The target is a GATA-type domain-containing protein from Pleosporales, possibly just one domain of it: MASESHQHSKEPSNPNASESPFKVTMQYDPQGEWTLHRLESATSFGCGQCNKQKKAKLVATRHGQWDDLCCNGCYGLLLSKGK

The starting binder is an antibody Fv: VH: EVQLVESGGGLVQPGGSLRLSCAASEFSISIYHMSWVRQAPGKGLEWVSVINNNSLIYYADSVKGRFTISRDNSKNTLYLQMNSLRAEDTGVYYCARRDLYYFAYWGQGTLVTVSS VL: DIQMTQSPSSLSASVGDRVTITCQASQDIYKLVNWYQQKPGKAPKLLIFDASNLHTGVPSRFSASGSGTDFTFTISSLQPEDIATYYCHQSFSTLRTFGQGTRLEIK

The predicted pose of the binder on its target:
């Protein structure tokens, strides 16, 4: 069950942290450098990891950076490699 | 082979304008982050601008407000419109394709000289 | 902007020498550092990505390590064809920045 994530204090400053260009309905708990977001509706976007166009409700950002998006499939792969 | 070919460099007076082009082959520029990186004579590399795979655009502070990056996906060509040119804009301008988080492919560069 | 301070600015070494170049970031950038080689008159070429991974076709004498703010690039046995300028590059921020470069010459 998805829940609203808690903001962690003491995170390093990120000069590229940005506001989402999409309407986010849920933010999952951060996993390392990555945060998965659920969007209001299926949205077209390019994945910076695989360089493929996606249409989906799930998208991940790295260090709060909405200028470089990651699809759910690549997000899952990154998490599995981190374990 | 993936190729990037820059053109449009030349000699221009301060305050002048130039438009650089980067023709890409063997891949679609629309699905990659595409950047301009420049190098002043005898100096290091300086990132200038990016248009990302979602058409978001960012500039280095040194060129913001003066340079405009764009692309024409039907011609598979990246552009850099350079206005209000200054002597410090002199250098070789490279077009680069980003794979993951690094610049995997570079053109040969085009020389821009800004001089009275 | 994230500053990348590269050392040394230049160095001279003999064929067969071990060469070490360092790069320091002005903030934690995790492992998001790449290393490029630029030979005179040529475009830069990627050697190492994400702090330590050799790009395809790069000779094994090249290596690098580091995380956080301190990064090291090494040529284990310098070859004549390694004459070049080497650059570190942070890829944490969209506003990419390079180190100022290290010019490597053969004695």
């Amino acid at each position: 069950m998805a829940s609203e994530s808690h903001q962690h204090s003491k995170e390093p400053s990120n000069p590229n942290a940005s506001e989402s260009p999409f309407k986010v309905t849920m933010q999952y708990d951060p996993q390392g450098e990555w945060t998965l977001h659920r969007l209001e509706s299926a949205t077209s976007f390019g994945c910076g990891q695989c360089n493929k166009q996606k249409k989906a409700k799930l998208v991940a950002t790295r260090h709060g950076q909405w200028d470089d998006l990651c699809c759910n499939g690549c997000y899952g792969l990154l998490l599995s490699k981190g374990k | 082979e993936v190729q990037l070919v820059e053109s449009g460099g030349g000699l221009v007076q301060p305050g002048g304008s130039l438009r650089l082009s980067c023709a890409a082959s063997e891949f679609s520029i629309s699905i990659y982050h595409m950047s301009w990186v420049r190098q002043a004579p005898g100096k290091g590399l300086e990132w200038v601008s990016v248009i990302n795979n979602n058409s978001l655009i960012y500039y280095a502070d040194s060129v913001k407000g003066r340079f405009t990056i764009s692309r024409d996906n039907s011609k598979n060509t990246l552009y850099l419109q350079m206005n209000s040119l200054r002597a410090e804009d002199t250098g070789v301008y490279y077009c680069a394709r980003r794979d993951l988080y690094y610049f995997a492919y570079w053109g040969q560069g085009t020389l821009v000289t800004v001089s009275s | 902007d994230i500053q990348m301070t590269q050392s040394p600015s230049s160095l001279s070494a003999s064929v067969g020498d071990r060469v070490t170049i360092t790069c320091q970031a002005s903030q934690d950038i995790y492992k998001l550092v790449n290393w490029y080689q630029q030979k005179p008159g040529k475009a830069p070429k990627l050697l190492i990505f994400d702090a330590s991974n050799l790009h395809t076709g790069v000779p094994s004498r090249f290596s690098a390590s580091g995380s956080g703010t301190d990064f090291t690039f090494t040529i284990s046995s310098l070859q004549p064809e390694d004459i070049a300028t080497y650059y570190c590059h942070q890829s944490f921020s969209t506003l990419r920045t390079f180190g100022q470069g290290t010019r490597l010459e053969i004695k």

Numbering is sequential along each chain. Binder residues are marked HC (heavy chain) or LC (light chain), and unmarked residues are the target's. The site includes a stretch from Phe45 to Asn51, met by the heavy-chain loops, along with basic Arg62, its neighbor His63, and acidic Glu33, Asp67 and Asp68. All structures and outcomes here are computed, with no experimental confirmation.

We begin with HC Tyr101Arg/LC Phe92Tyr. The tyrosine hydrogen-bonds to Gln49 and rests against Arg62, while the phenylalanine contacts His63 and bonds through its backbone to Gln65. The variant is predicted to engage the target far less strongly than the start, which remains the working design. It cannot be placed reliably, so contacts offer no explanation.

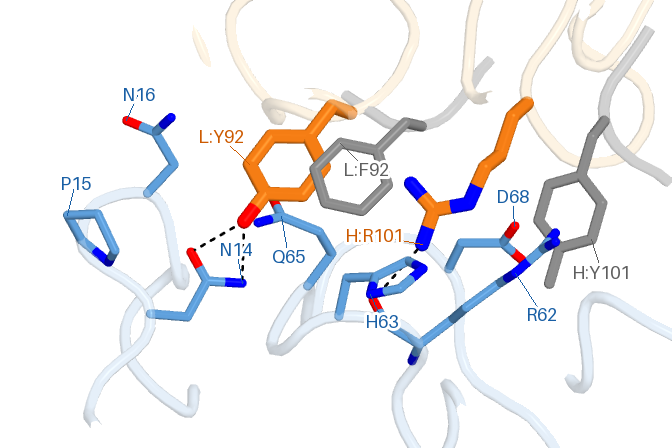
LC Phe92Tyr and HC Tyr101Arg near Arg62, His63 and Gln65, with old side chains gray, new ones orange and target residues blue. Only one of the repeated predictions is pictured each time, with dashes for its possible hydrogen bonds; the description keeps to bonds found in a majority of the models.

Next comes HC Tyr32Phe/LC Leu32Asp/LC Phe92Tyr, at residues touching Asn51, Arg62 and His63, respectively. The predicted effect is stabilizing, and this becomes the working design. Both rings keep those partners. The aspartate forms a salt bridge with Arg62 and a hydrogen bond with His63, plausibly outweighing its closeness to Glu33. The pose also shifts, bringing HC Tyr58 onto Pro15 and the HC Tyr59 backbone to Asn14, so credit is hard to assign.

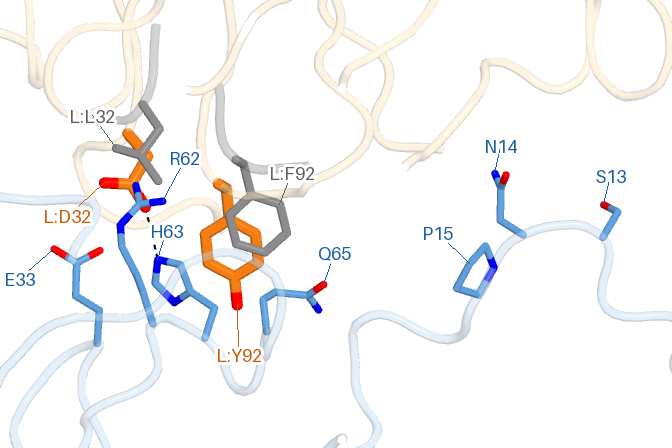
LC Phe92Tyr and LC Leu32Asp with Glu33, Arg62 and His63.

In HC Asn53Ile/HC Tyr101Arg, the asparagine being replaced bonds to the Gly46 and Cys47 backbone, and the tyrosine contacts Trp34, Gln49, Arg62 and Asp68. This variant far outperforms the working design in prediction and replaces it. Isoleucine lies across Gly46 and Asn51, perhaps covering that surface better. The arginine rests against Arg62 despite their like charges. Both mutations from the first variant are now carried forward, suggesting that their effects depend on context.

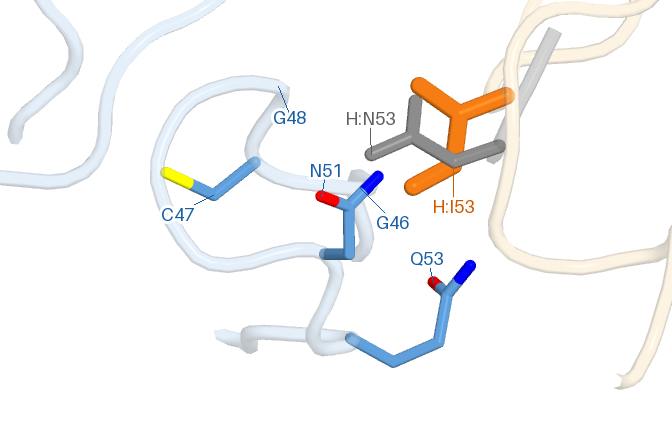
HC Asn53Ile beside Gly46, Cys47 and Asn51.

HC Ser55Val/HC Leu56Val/HC Arg101Asp changes a serine without steady contacts, a leucine grazing Trp66, and the arginine beside Arg62. With these mutations, the modelled complex weakens greatly. The aspartate does form a salt bridge with Arg62, but neither valine finds a partner, the pose shifts, and LC Tyr30 loses a hydrogen bond to Glu33. An attractive charge pair evidently cannot guarantee improvement.

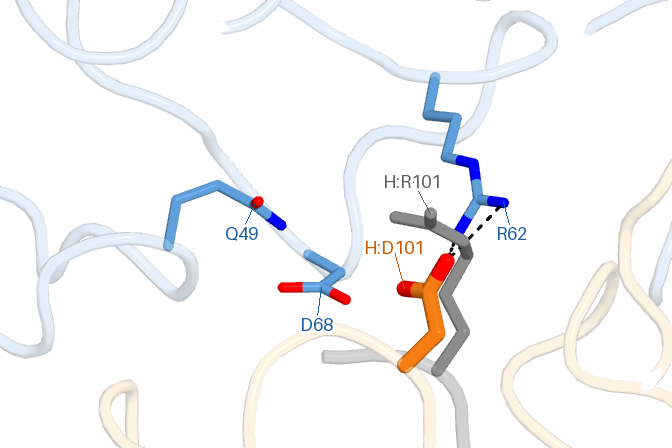
HC Arg101Asp with Gln49, Arg62 and Asp68.

HC Phe32Tyr/HC Leu56Ile restores the original ring against Asn51 and replaces the leucine grazing Trp66. This form is predicted to perform better and becomes the working design. The Asn51 contact persists, and isoleucine reaches Pro15. That nonpolar pairing may explain the gain, although LC Asp32 loses its bond to His63.

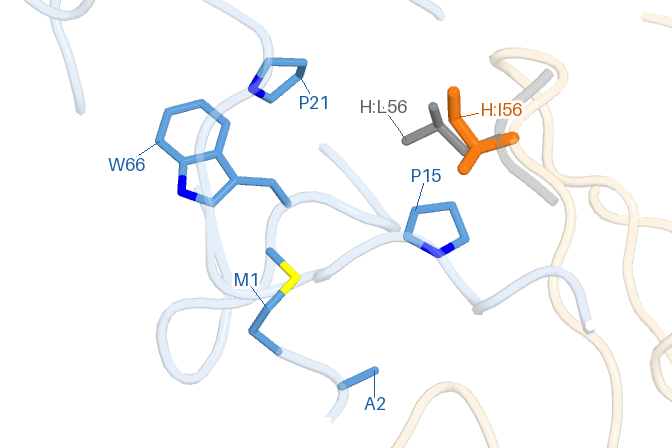
HC Leu56Ile near Pro15 and Trp66.

HC Tyr32Phe/HC Asn52Thr/HC Leu100Asn alters the ring on Asn51, an asparagine bonded to the Asp67 backbone, and a leucine against Gln49. Predicted binding is weaker than the working design's. Phenylalanine keeps its contact and the new asparagine bonds to Gln49, but threonine only brushes Asp67. Losing that backbone bond, along with the Pro15 contacts, probably outweighs the gains.

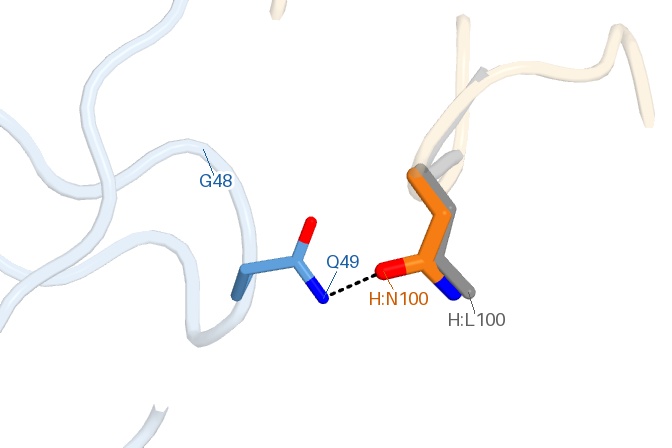
HC Leu100Asn beside Gly48 and Gln49.

HC Ile31Glu/HC Asn54Leu replaces an isoleucine against Asn51 and an asparagine that touches Phe45 and bonds to the Gly46 backbone. The computed effect is strongly destabilizing. No dependable pose emerges. Leucine's side chain cannot hydrogen-bond and glutamate puts charge where a hydrocarbon sat, so either could be responsible.

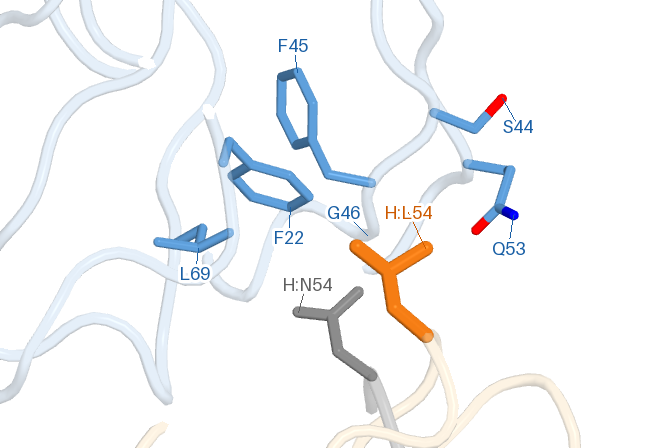
HC Asn54Leu near Phe45 and Gly46.

In HC His33Tyr/HC Ile57Thr, the outgoing histidine bonds to Asp68, while the isoleucine skims Asn14 and Pro15. The variant is predicted to fall far short of the working design. Threonine remains peripheral. Tyrosine still touches Asp68 but bonds to the Asp67 backbone instead, and HC Asn52 loses its own bond there, suggesting that the larger ring disturbs its neighbors.

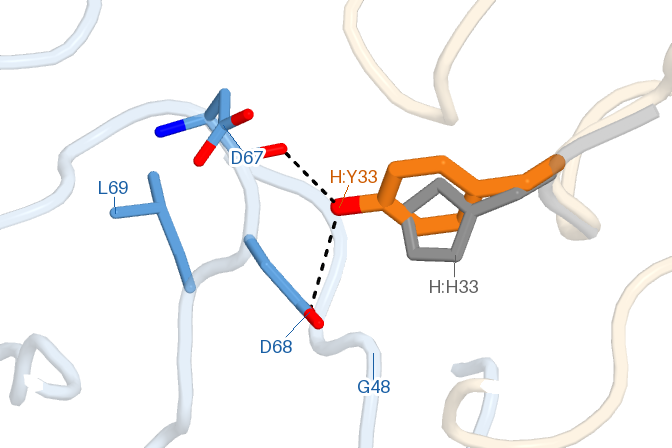
HC His33Tyr with Asp67 and Asp68.

HC Ile31Val/HC Tyr32Asn shrinks two side chains that lie against Asn51. The complex is expected to weaken as a result. Valine keeps the isoleucine's backbone hydrogen bond, but neither replacement sits snugly on Asn51, which seems to favor fuller coverage.

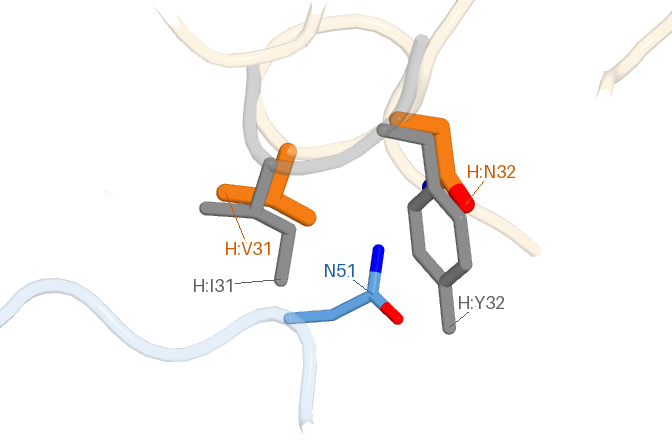
HC Ile31Val and HC Tyr32Asn beside Asn51.

HC Asn52Thr/HC Ile53Asn changes the asparagine bonded to Asp67 and the isoleucine spanning Gly46 and Asn51. In prediction, this form performs worse than the working design. Threonine again misses the Asp67 bond, and the restored asparagine bonds to the Cys47 backbone but leaves Asn51. Either loss could account for the decline.

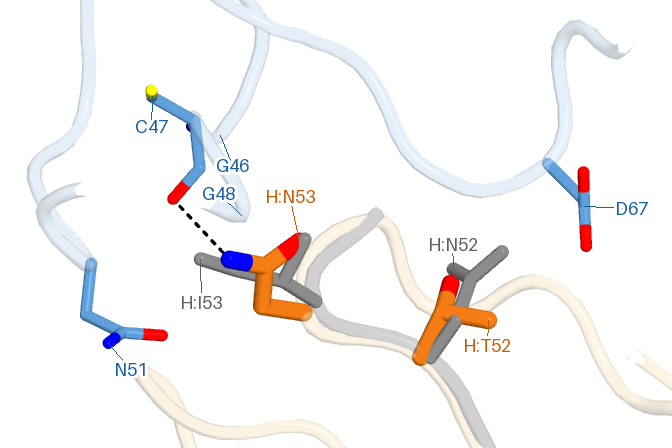
HC Ile53Asn and HC Asn52Thr with Gly46, Cys47, Asn51 and Asp67.

HC Tyr59Lys/LC Asp32Arg replaces a tyrosine whose backbone bonds to Asn14 and the aspartate paired with Arg62. The variant is predicted to engage the target far less strongly. Its placement is uncertain, but turning a salt bridge into a meeting of positive charges is a plausible cause.

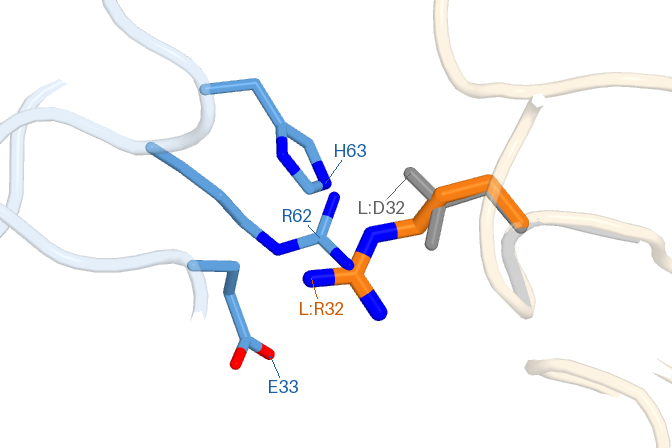
LC Asp32Arg, overlaid on the earlier design's pose, near Glu33, Arg62 and His63.

HC Ile31Leu/LC Tyr30Glu changes the isoleucine on Asn51 and a tyrosine that bonds to Glu33 and leans on His63. The predicted effect is sharply destabilizing. Glutamate pairs with Arg62 and bonds to His63, but sits near Glu33, where repulsion may offset those gains. Leucine retains only the backbone bond to Asn51, and the Pro15 contacts disappear.

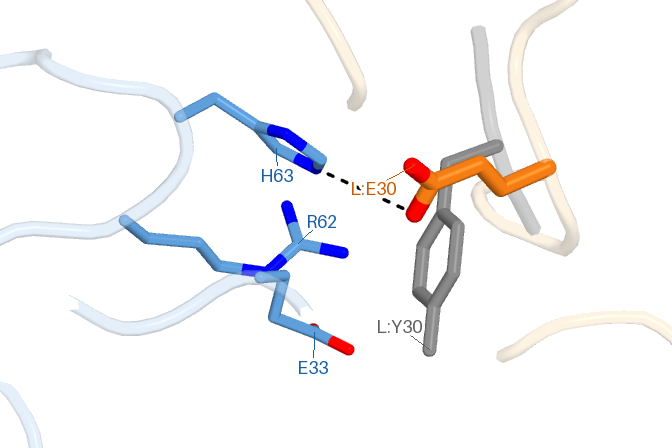
LC Tyr30Glu with Glu33, Arg62 and His63.

HC Ile53Ala/LC Tyr92His replaces the isoleucine over Gly46 and Asn51 and the ring against His63. The variant underperforms the working design by a wide computed margin. Histidine keeps the His63 contact and adds a backbone bond to Gln65, whereas alanine scarcely reaches Gly46. Lost coverage there and at Pro15 is the likelier cause.

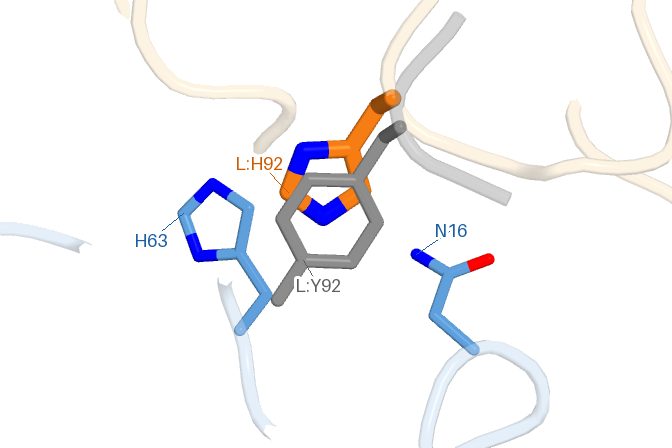
LC Tyr92His near Asn16 and His63.

HC Asn54Leu/HC Arg98Ile/LC Asp32Ser removes the side chains paired with the Gly46 backbone, Asp68 and Arg62, respectively. Together they greatly weaken predicted binding. No trustworthy pose remains. The loss of polar anchors is a reasonable explanation, though their individual importance cannot be separated.

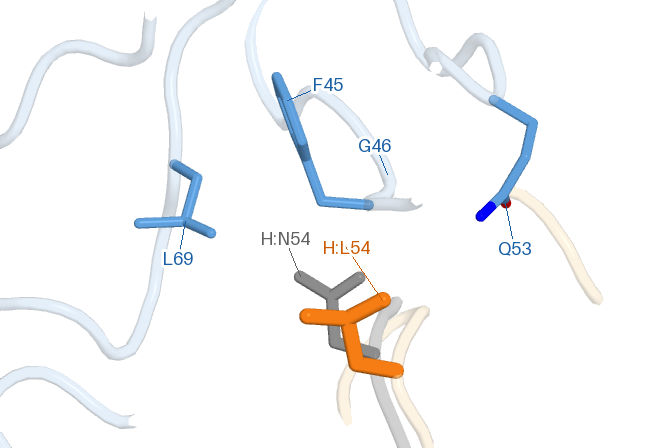
HC Asn54Leu, overlaid on the earlier design's pose, near Phe45 and Gly46.

HC Asn52Asp/HC Asn54Asp puts charge on the asparagines bonded to the Asp67 and Gly46 backbones. This form is predicted to perform far worse than the working design. HC Asp54 preserves its contacts, but HC Asp52 loses its bond, and HC Ile53 slips off Asn51. Aspartate lacks asparagine's hydrogen-bond donor and may also be repelled by acidic Asp67.

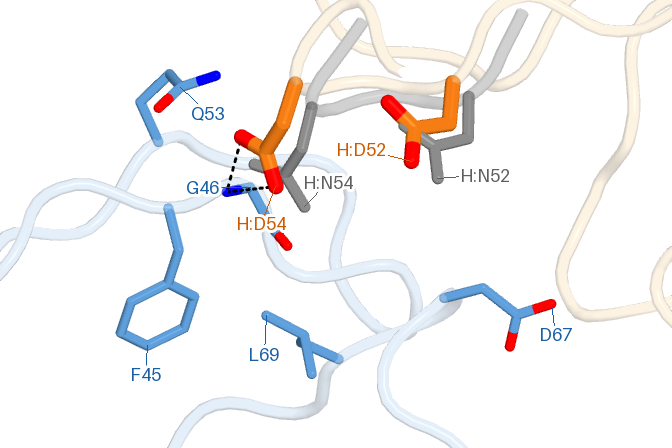
HC Asn54Asp and HC Asn52Asp with Phe45, Gly46 and Asp67.

The best design overall carries HC Asn53Ile/HC Leu56Ile/HC Tyr101Arg/LC Leu32Asp/LC Phe92Tyr. It has a confidently modelled interface and is predicted to bind far better than the start: VH: EVQLVESGGGLVQPGGSLRLSCAASEFSISIYHMSWVRQAPGKGLEWVSVININSIIYYADSVKGRFTISRDNSKNTLYLQMNSLRAEDTGVYYCARRDLRYFAYWGQGTLVTVSS VL: DIQMTQSPSSLSASVGDRVTITCQASQDIYKDVNWYQQKPGKAPKLLIFDASNLHTGVPSRFSASGSGTDFTFTISSLQPEDIATYYCHQSYSTLRTFGQGTRLEIK

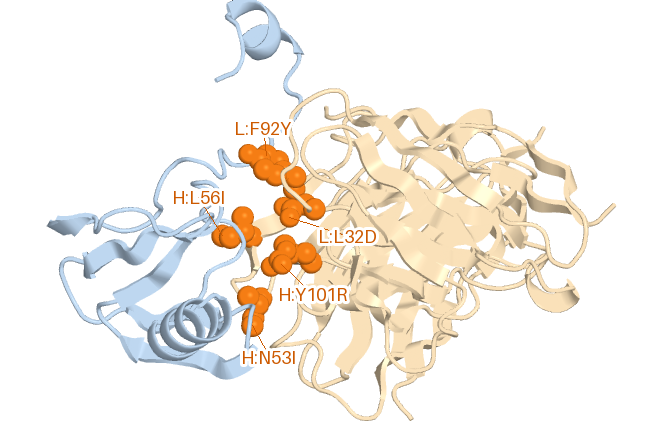
The final complex, with the target pale blue, the binder pale orange and side chains that differ from the start as orange spheres.

Since mutations always came in groups, the lessons for individual positions are inferences. The predictions favor substantial uncharged side chains around Asn51 and Gly46, supplied by HC Ile31, HC Tyr32 and HC Ile53, and nonpolar contact with Pro15 from HC Ile56 and HC Tyr58. They favor neutral amides at HC 52 and HC 54 for bonding to the target backbone, with HC His33 and HC Arg98 holding Asp68. Around Arg62 and His63, they favor an acid at LC 32 and aromatic rings at LC 30 and LC 92. HC Arg101 is accommodated there, though its contacts do not explain why.

The changes to avoid, on these predictions, are shrinking the side chains over Asn51, adding acids beside Asp67 or in place of the tyrosine on Glu33, enlarging HC His33, and giving up the salt bridges to Arg62 and Asp68.